# Shaping a minibinder's interface with a SnoaL-like polyketide cyclase

The starting design is a 63-residue minibinder whose three helices rest against a SnoaL-like polyketide cyclase from Actinomycetes. All structures and binding outcomes here are computational estimates, and none has been measured.

Target sequence: MQTERNKLLYRRWIEEMWHADPANMDQLAAELAAPGFVAHWPDREARGPEALAEMVRRGVSMFTDVKVAVEVGPLADGDLVSGRWVFRGSYNGELPGAPVAAGTEVVFAGIDVMRCADGKFVEYWVSSDGLEFMKQLGFTPKP

Starting design: SKALQKALEDAVRILYTDPALGGNYSEEEVEEVVENIRQLKTESEIRKLLDYLYSNHGVPRPQ

Computed backbone of the complex, before any changes:
């Protein structure tokens, strides 16, 4: 069934792509996303499977021992699939301005939506818990 | 690069104060975070943090 195949594709995105060796990320992105793939960021669009690989590389760049899991879903209807994911990682100390030490554990979540066609992703939206991410790295508002 | 520094401070304020991004802090509560970010001295550091805020965390670019 198309929706079940789309859920499996989504699980590859979360469970395989986010745990891939960096050398394999471009190949996996091309397996998951169509050449016409569009990612919708709040202020711009990024195109092609390389947009998917770039997102993963940026997302893991400040961490070691990254684990991403589906917390809720995936849910599929028609050509859309969505899930709530949780990111866990050990901070590597490299984000400018962060006062916490390398080794600090970070946990944050998000929800994304993928549109699928012909067994590949063609469109992407995401909202993540960036505030929680920043607070866990020590960018803490005044009490 | 005054413009780059301002963009970073604005991105942080948006993240912490905009309910659409989960923010629920007042401008006064966020000022300590903004002050700490002002301590970044090099354009490279400022750009790295700013780009990270834009990338996967939903903070829109200002303008």
């Amino acid at each position: 069934m198309q929706t079940e195949r789309n859920k499996l594709l989504y699980r590859r995105w979360i469970e395989e792509m986010w745990h891939a060796d960096p050398a394999n990320m471009d190949q996996l992105a091309a397996e998951l996303a169509a050449p016409g793939f569009v990612a919708h960021w709040p202020d711009r669009e990024a195109r092609g499977p390389e947009a998917l690989a770039e997102m993963v590389r940026r997302g893991v760049s400040m961490f070691t021992d990254v684990k991403v899991a589906v917390e809720v879903g995936p849910l599929a209807d028609g050509d859309l699939v969505s899930g709530r994911w949780v990111f866990r990682g050990s901070y590597n100390g490299e984000l400018p301005g962060a006062p916490v030490a390398a080794g600090t554990e970070v946990v944050f979540a998000g929800i994304d939506v993928m549109r699928c066609a012909d067994g590949k992703f063609v469109e992407y939206w995401v909202s993540s818990d960036g505030l929680e991410f920043m607070k866990q790295l020590g960018f803490t508002p005044k009490p | 690069s005054k413009a780059l520094q301002k963009a970073l401070e604005d991105a942080v304020r948006i993240l912490y104060t905009d309910p659409a991004l989960g923010g629920n802090y007042s401008e006064e509560e966020v000022e300590e975070v903004v002050e700490n970010i002002r301590q970044l001295k090099t354009e490279s550091e400022i750009r790295k943090l700013l780009d990270y805020l834009y990338s996967n965390h939903g903070v829109p670019r200002p303008q």

On binder helix 1, Leu15 and Tyr16 lie against target Leu131 and Met134. Helix 2 follows the target loop from Phe139 to Lys142. Helix 3 crosses a largely hydrophobic surface that includes target Met62, Leu95, Phe108 and Phe133. Each mutant is built on and compared with the reference, the best design so far.

## Helix 3 and the hydrophobic surface

Tyrosine in place of Leu53 is predicted to bind far worse. The leucine rests on target Met134, and the mutant has no reliable pose. A larger ring with a polar hydroxyl probably fits poorly against this nonpolar surface.

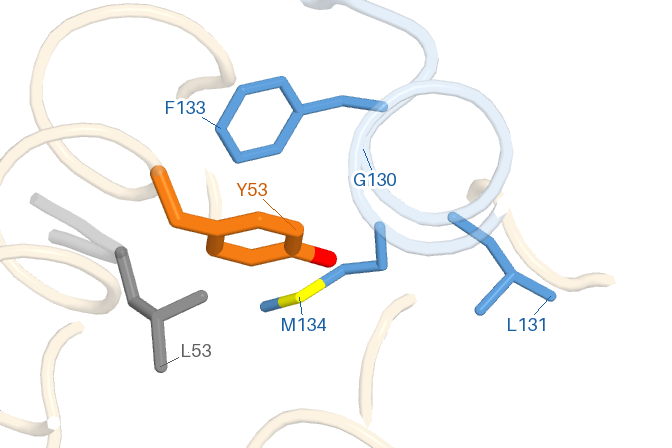
Tyrosine (orange) in place of binder Leu53 (gray), with target Gly130, Leu131, Phe133 and Met134 in blue. Dashes in these pictures mark polar contacts in a single prediction; the description keeps to bonds found in a majority of the models.

Tryptophan in place of Leu49, together with tyrosine in place of Leu53, is expected to reduce affinity sharply. The leucines contact target Leu95 and Met134, respectively. The mutant cannot be placed with confidence, and since the tyrosine is unfavorable alone, the tryptophan's share is unknown.

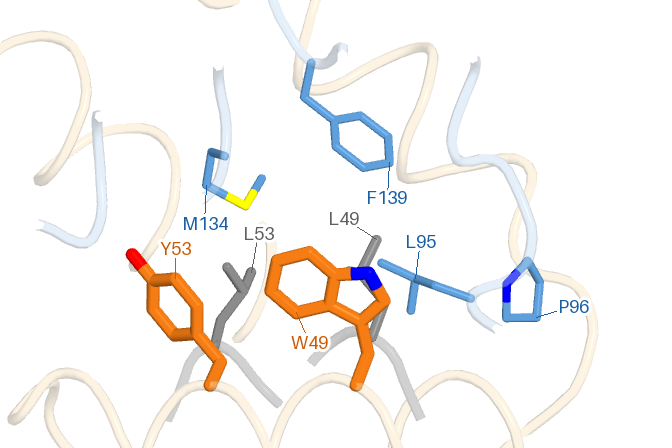
Tryptophan and tyrosine in place of binder Leu49 and Leu53, with target Leu95, Met134 and Phe139.

For isoleucine in place of Leu49, the predicted effect is strongly negative. No dependable model shows what becomes of the contact with target Leu95. The two side chains are isomers, so shape is the likely issue: isoleucine branches nearer the backbone and is less suited to a helix.

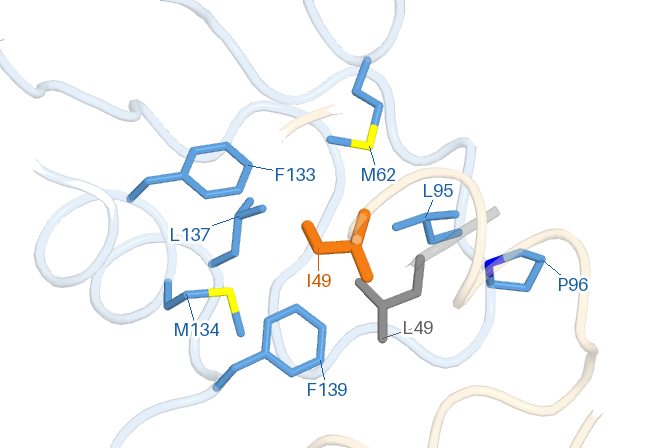
Isoleucine in place of binder Leu49, with target Leu95, Phe133, Met134 and Phe139.

Arginine in place of His57 is expected to hurt badly. Histidine fits against target Phe108, Gly130 and Phe133 while hydrogen bonding to Ser128. The mutant's pose is uncertain, but a long, charged side chain seems a poor substitute for a compact ring that does both jobs.

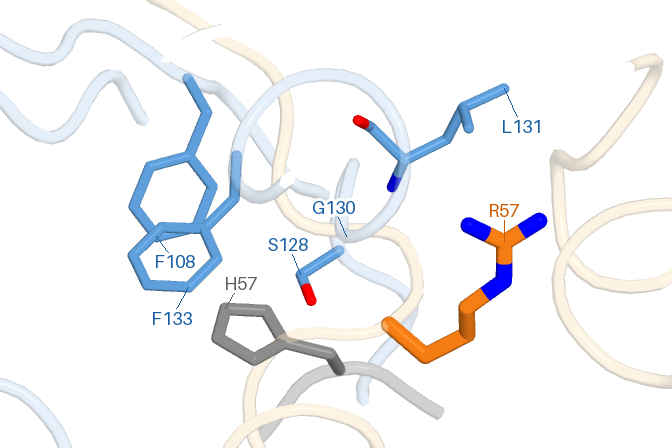
Arginine in place of binder His57, overlaid on the reference pose, with target Phe108, Ser128 and Phe133.

Tryptophan in place of Lys48 is predicted to be harmless, with no clear gain. Lysine touches target Met62 and Pro96 and hydrogen bonds to the Glu94 backbone. Tryptophan instead covers target Met62, Leu95 and Phe133 and bonds to Ser61, apparently an even trade. Lysine stays.

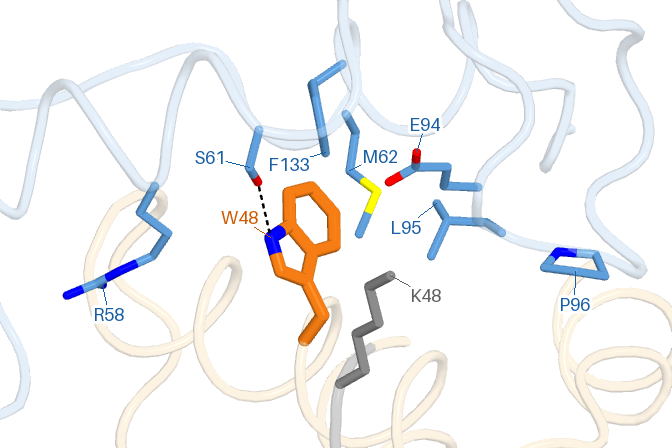
Tryptophan in place of binder Lys48, with target Ser61, Met62, Glu94 and Leu95.

## Helix 1 and the following loop

With methionine in place of Gly23, the binder is predicted to bind worse. This loop glycine only grazes target Leu131, and the mutant yields no trustworthy pose. The loop may need backbone angles that glycine adopts more easily.

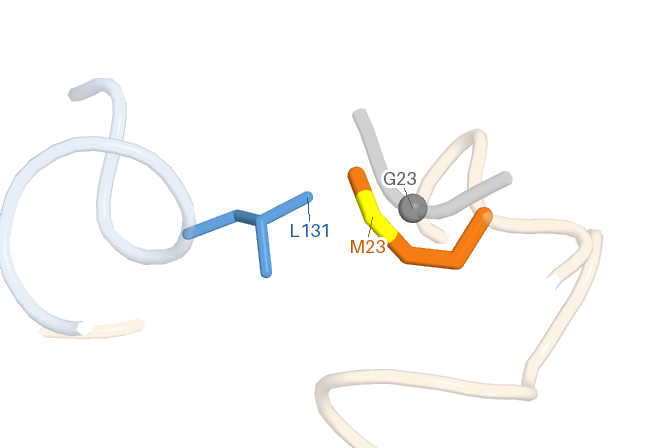
Methionine in place of binder Gly23, with target Leu131.

Isoleucine in place of Leu15, with aspartate in place of Glu29, is predicted to be very harmful. Leu15 sits against target Gly130, Leu131 and Met134, while Glu29 pairs backbone to backbone with target Lys142. Altered packing at position 15 is a plausible cause, but the pose is unresolved and neither substitution is tested alone. The starting design remains the reference.

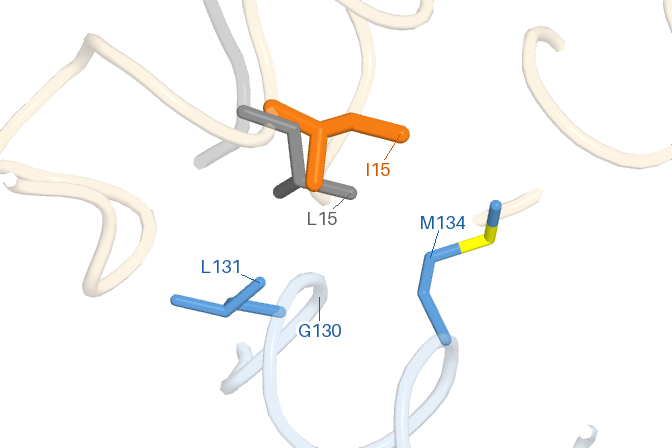
Isoleucine in place of binder Leu15, with target Gly130, Leu131 and Met134.

## Helix 3 near target Arg58

Tyrosine in place of Ser55 is expected to enhance affinity greatly. Serine scarcely reaches target Trp41 and Arg58, whereas tyrosine lies against both. Its ring probably fills open space and offers a flat face to their planar groups. Salt bridges also appear from binder Lys48 to target Glu94 and from binder Asp51 to target Arg58. This mutant becomes the reference.

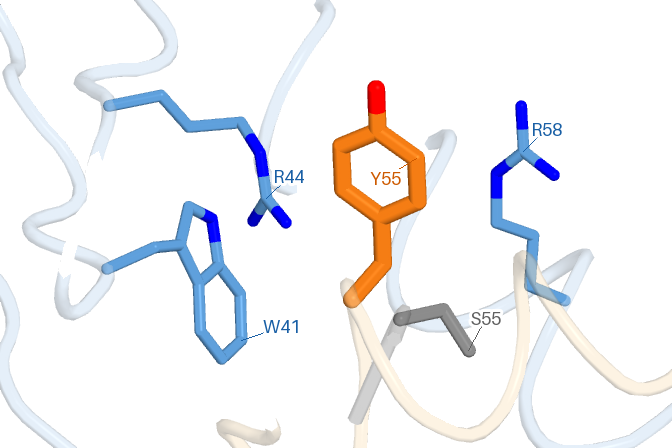
Tyrosine in place of binder Ser55, with target Trp41, Arg44 and Arg58.

Tryptophan in place of the new Tyr55 has a strongly negative predicted effect. Tyrosine's fit against target Trp41 and Arg58 gives way to an uncertain pose. Aromatic character alone seems insufficient, and the double ring may be too large.

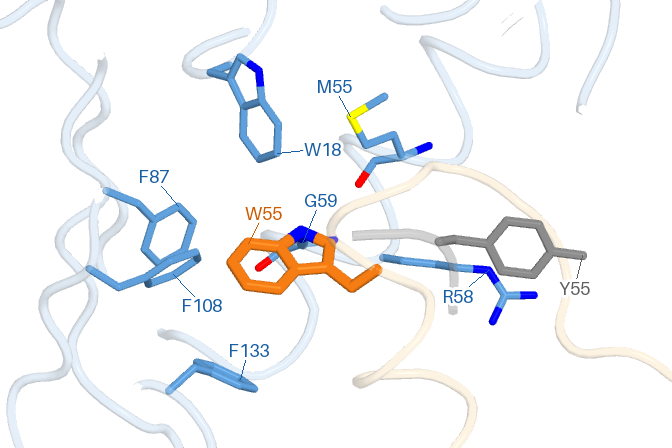
Tryptophan in place of binder Tyr55, with target Trp18, Met55, Arg58 and Phe108.

Glutamate in place of Asp51 is predicted to bind far better. Aspartate forms a salt bridge with target Arg58, yet glutamate hardly meets it, so the local contacts do not explain the gain. Binder Glu29 and Glu32 gain contact with target Pro141, but they also do so in the neutral Lys48 mutant. Glutamate's greater preference for helices may contribute. The reference now carries Glu51 and Tyr55.

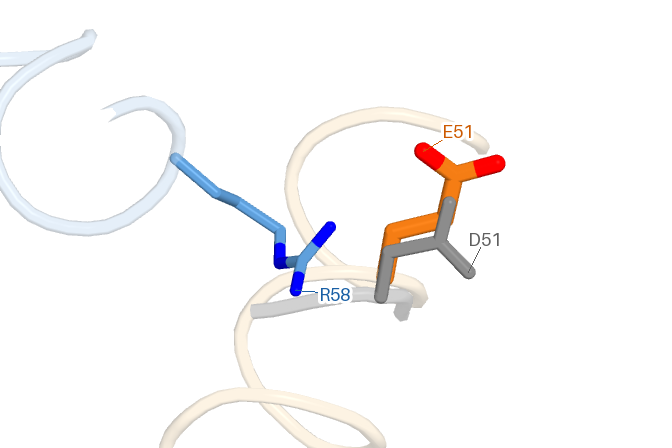
Glutamate in place of binder Asp51, with target Arg58.

## Along helix 3 and the binder's loops

Histidine in place of Gly23, combined with isoleucine in place of Glu45, is expected to hurt severely. Histidine gains contact with target Leu131. Isoleucine still meets target Leu95 and Pro96 but lacks glutamate's hydrogen bond to the Gly97 backbone, and binder Leu49 loses target Leu95 and Phe139. Either substitution could be responsible, although the earlier methionine mutant casts suspicion on removing Gly23.

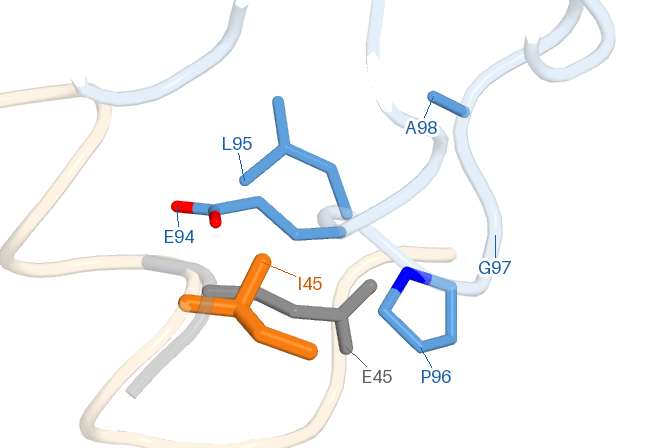
Isoleucine in place of binder Glu45, with target Leu95, Pro96 and Gly97.

Isoleucine in place of Asn56 leaves predicted binding about the same. Asparagine hydrogen bonds to target Arg58 and the Met55 backbone. Isoleucine instead leans on both and on target Gly59, keeping the binder's backbone bond to Ser128. Added packing appears to offset the lost polar contacts, and Asn56 is retained.

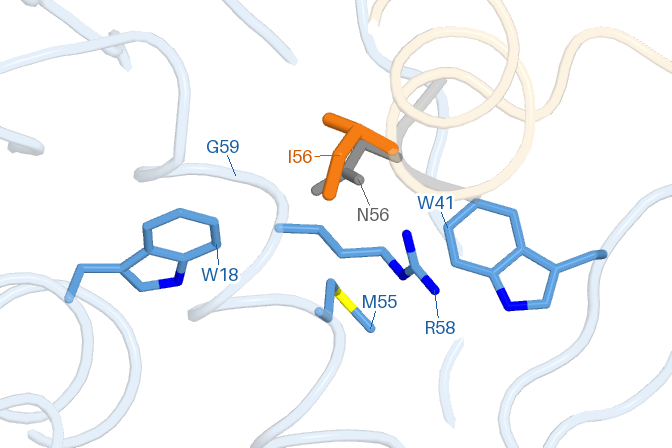
Isoleucine in place of binder Asn56, with target Met55, Arg58 and Gly59.

Phenylalanine in place of Leu53 is expected to reduce affinity greatly. Leucine now nestles against target Phe133 and Met134, and the mutant finds no convincing pose. Since phenylalanine lacks tyrosine's hydroxyl, the bulk or shape of the ring is probably the problem for both.

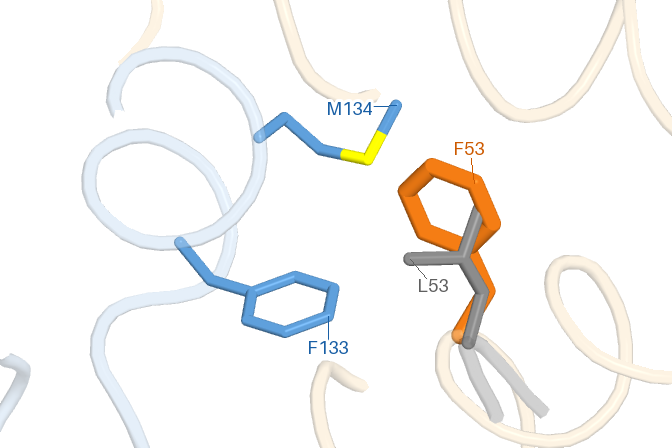
Phenylalanine in place of binder Leu53, with target Phe133 and Met134.

For glutamate in place of Tyr25, the predicted effect is neutral. Ring contacts with target Leu131 and Pro141 are exchanged for a salt bridge to target Lys135. This position seems to accept either chemistry, and the reference keeps tyrosine.

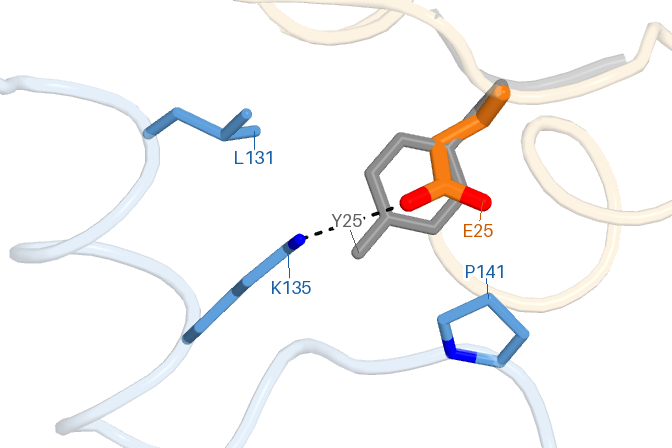
Glutamate in place of binder Tyr25, with target Leu131, Lys135 and Pro141.

## Across helices 2 and 3

Proline in place of Glu32, with tryptophan in place of Gly58, is predicted to bind worse. Proline touches target Lys142 but loses glutamate's hydrogen bond to its backbone. Glycine only skims target Trp41 and Pro42, whereas tryptophan reaches target Phe108, Ser128, Gly130 and Phe133, the site binder His57 occupies in the reference. The pose shifts, and either this rearrangement or proline's strain on helix 2 could explain the loss.

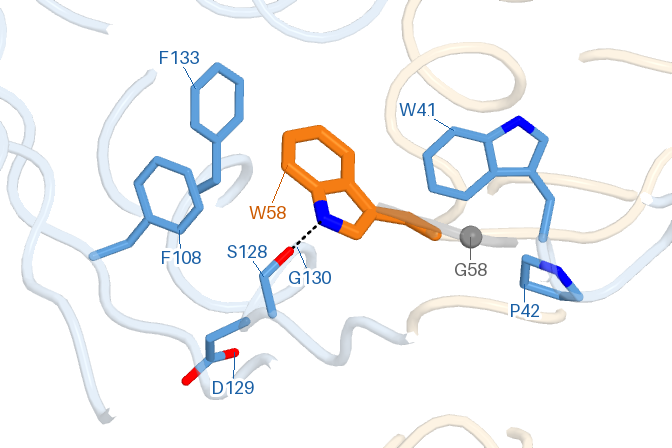
Tryptophan in place of binder Gly58, with target Trp41, Phe108, Ser128 and Phe133.

Proline in place of Glu32, now with asparagine in place of Tyr52, is predicted to be very harmful. Tyrosine spans target Arg58, Gly59, Met62, Phe63 and Phe133 and hydrogen bonds to the Gly59 backbone. Small, polar asparagine is unlikely to cover that surface, but no reliable pose emerges, and the proline may share the blame.

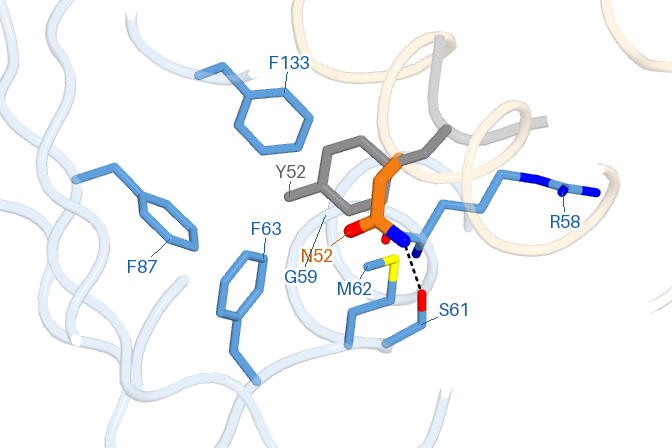
Asparagine in place of binder Tyr52, with target Gly59, Met62, Phe63 and Phe133.

Valine in place of Ile37, together with alanine in place of Glu45, is expected to help. Valine keeps the contact with target Phe139, while alanine keeps target Leu95 but gives up Pro96 and Gly97. Binder Leu40 moves from target Gly97 and Phe139 to Leu95 and Ala98, and binder Lys41 gains a backbone hydrogen bond with target Pro96. The smaller side chains may let the facing loops settle together, though neither can be credited alone. Both are carried forward.

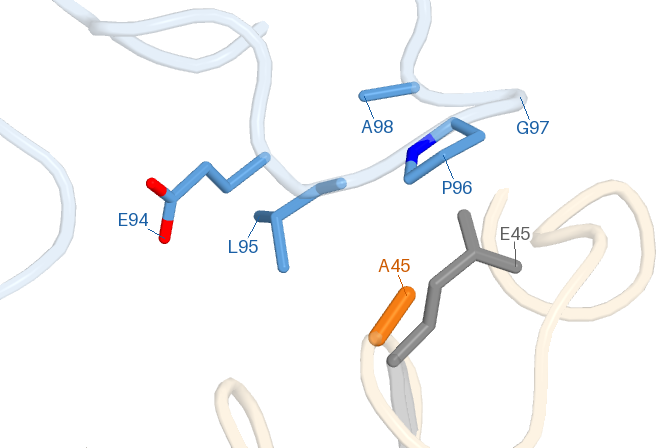
Alanine in place of binder Glu45, with target Leu95, Pro96, Gly97 and Ala98.

## The interface as a whole

The best design carries Val37, Ala45, Glu51 and Tyr55. It is predicted to bind far better than the start, and its interface is modelled with confidence.

Final design: SKALQKALEDAVRILYTDPALGGNYSEEEVEEVVENVRQLKTESAIRKLLEYLYYNHGVPRPQ

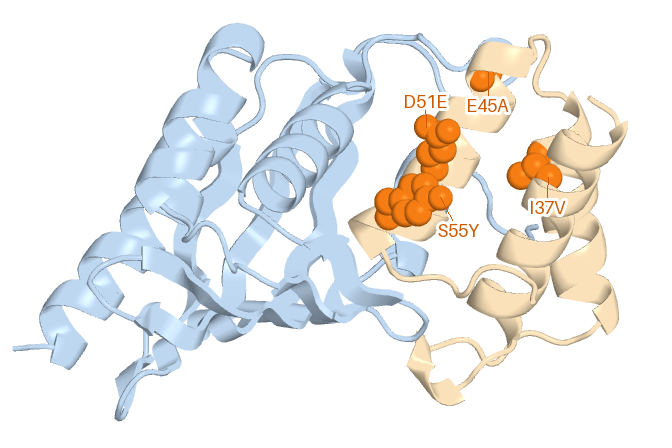
The final complex, with the target pale blue, the binder pale orange and side chains that differ from the start as orange spheres.

The predictions favor a closely fitted helix 3. Leucines at binder positions 49 and 53 cover target Leu95, Phe133 and Met134, while Tyr52 and His57 combine ring packing with hydrogen bonds. Tyrosine is preferred at 55, where it finally rests against target Arg44 and Arg58, and glutamate is preferred to aspartate at 51. Binder Leu15 and Tyr16 supply hydrophobic contact with target Leu131, as Val33 and Val37 do with target Phe139. Valine at 37 and alanine at 45 are favored as a pair, and positions 25, 48 and 56 tolerate the alternatives tried.

The predictions argue against aromatic rings at binder position 53, isoleucine at 49, tryptophan at 55, arginine at 57 and replacement of Gly23. Proline at 32 is also suspect, though it appears only in paired substitutions. On this target, predicted affinity seems to depend more on matching side-chain shape than on adding hydrophobic bulk.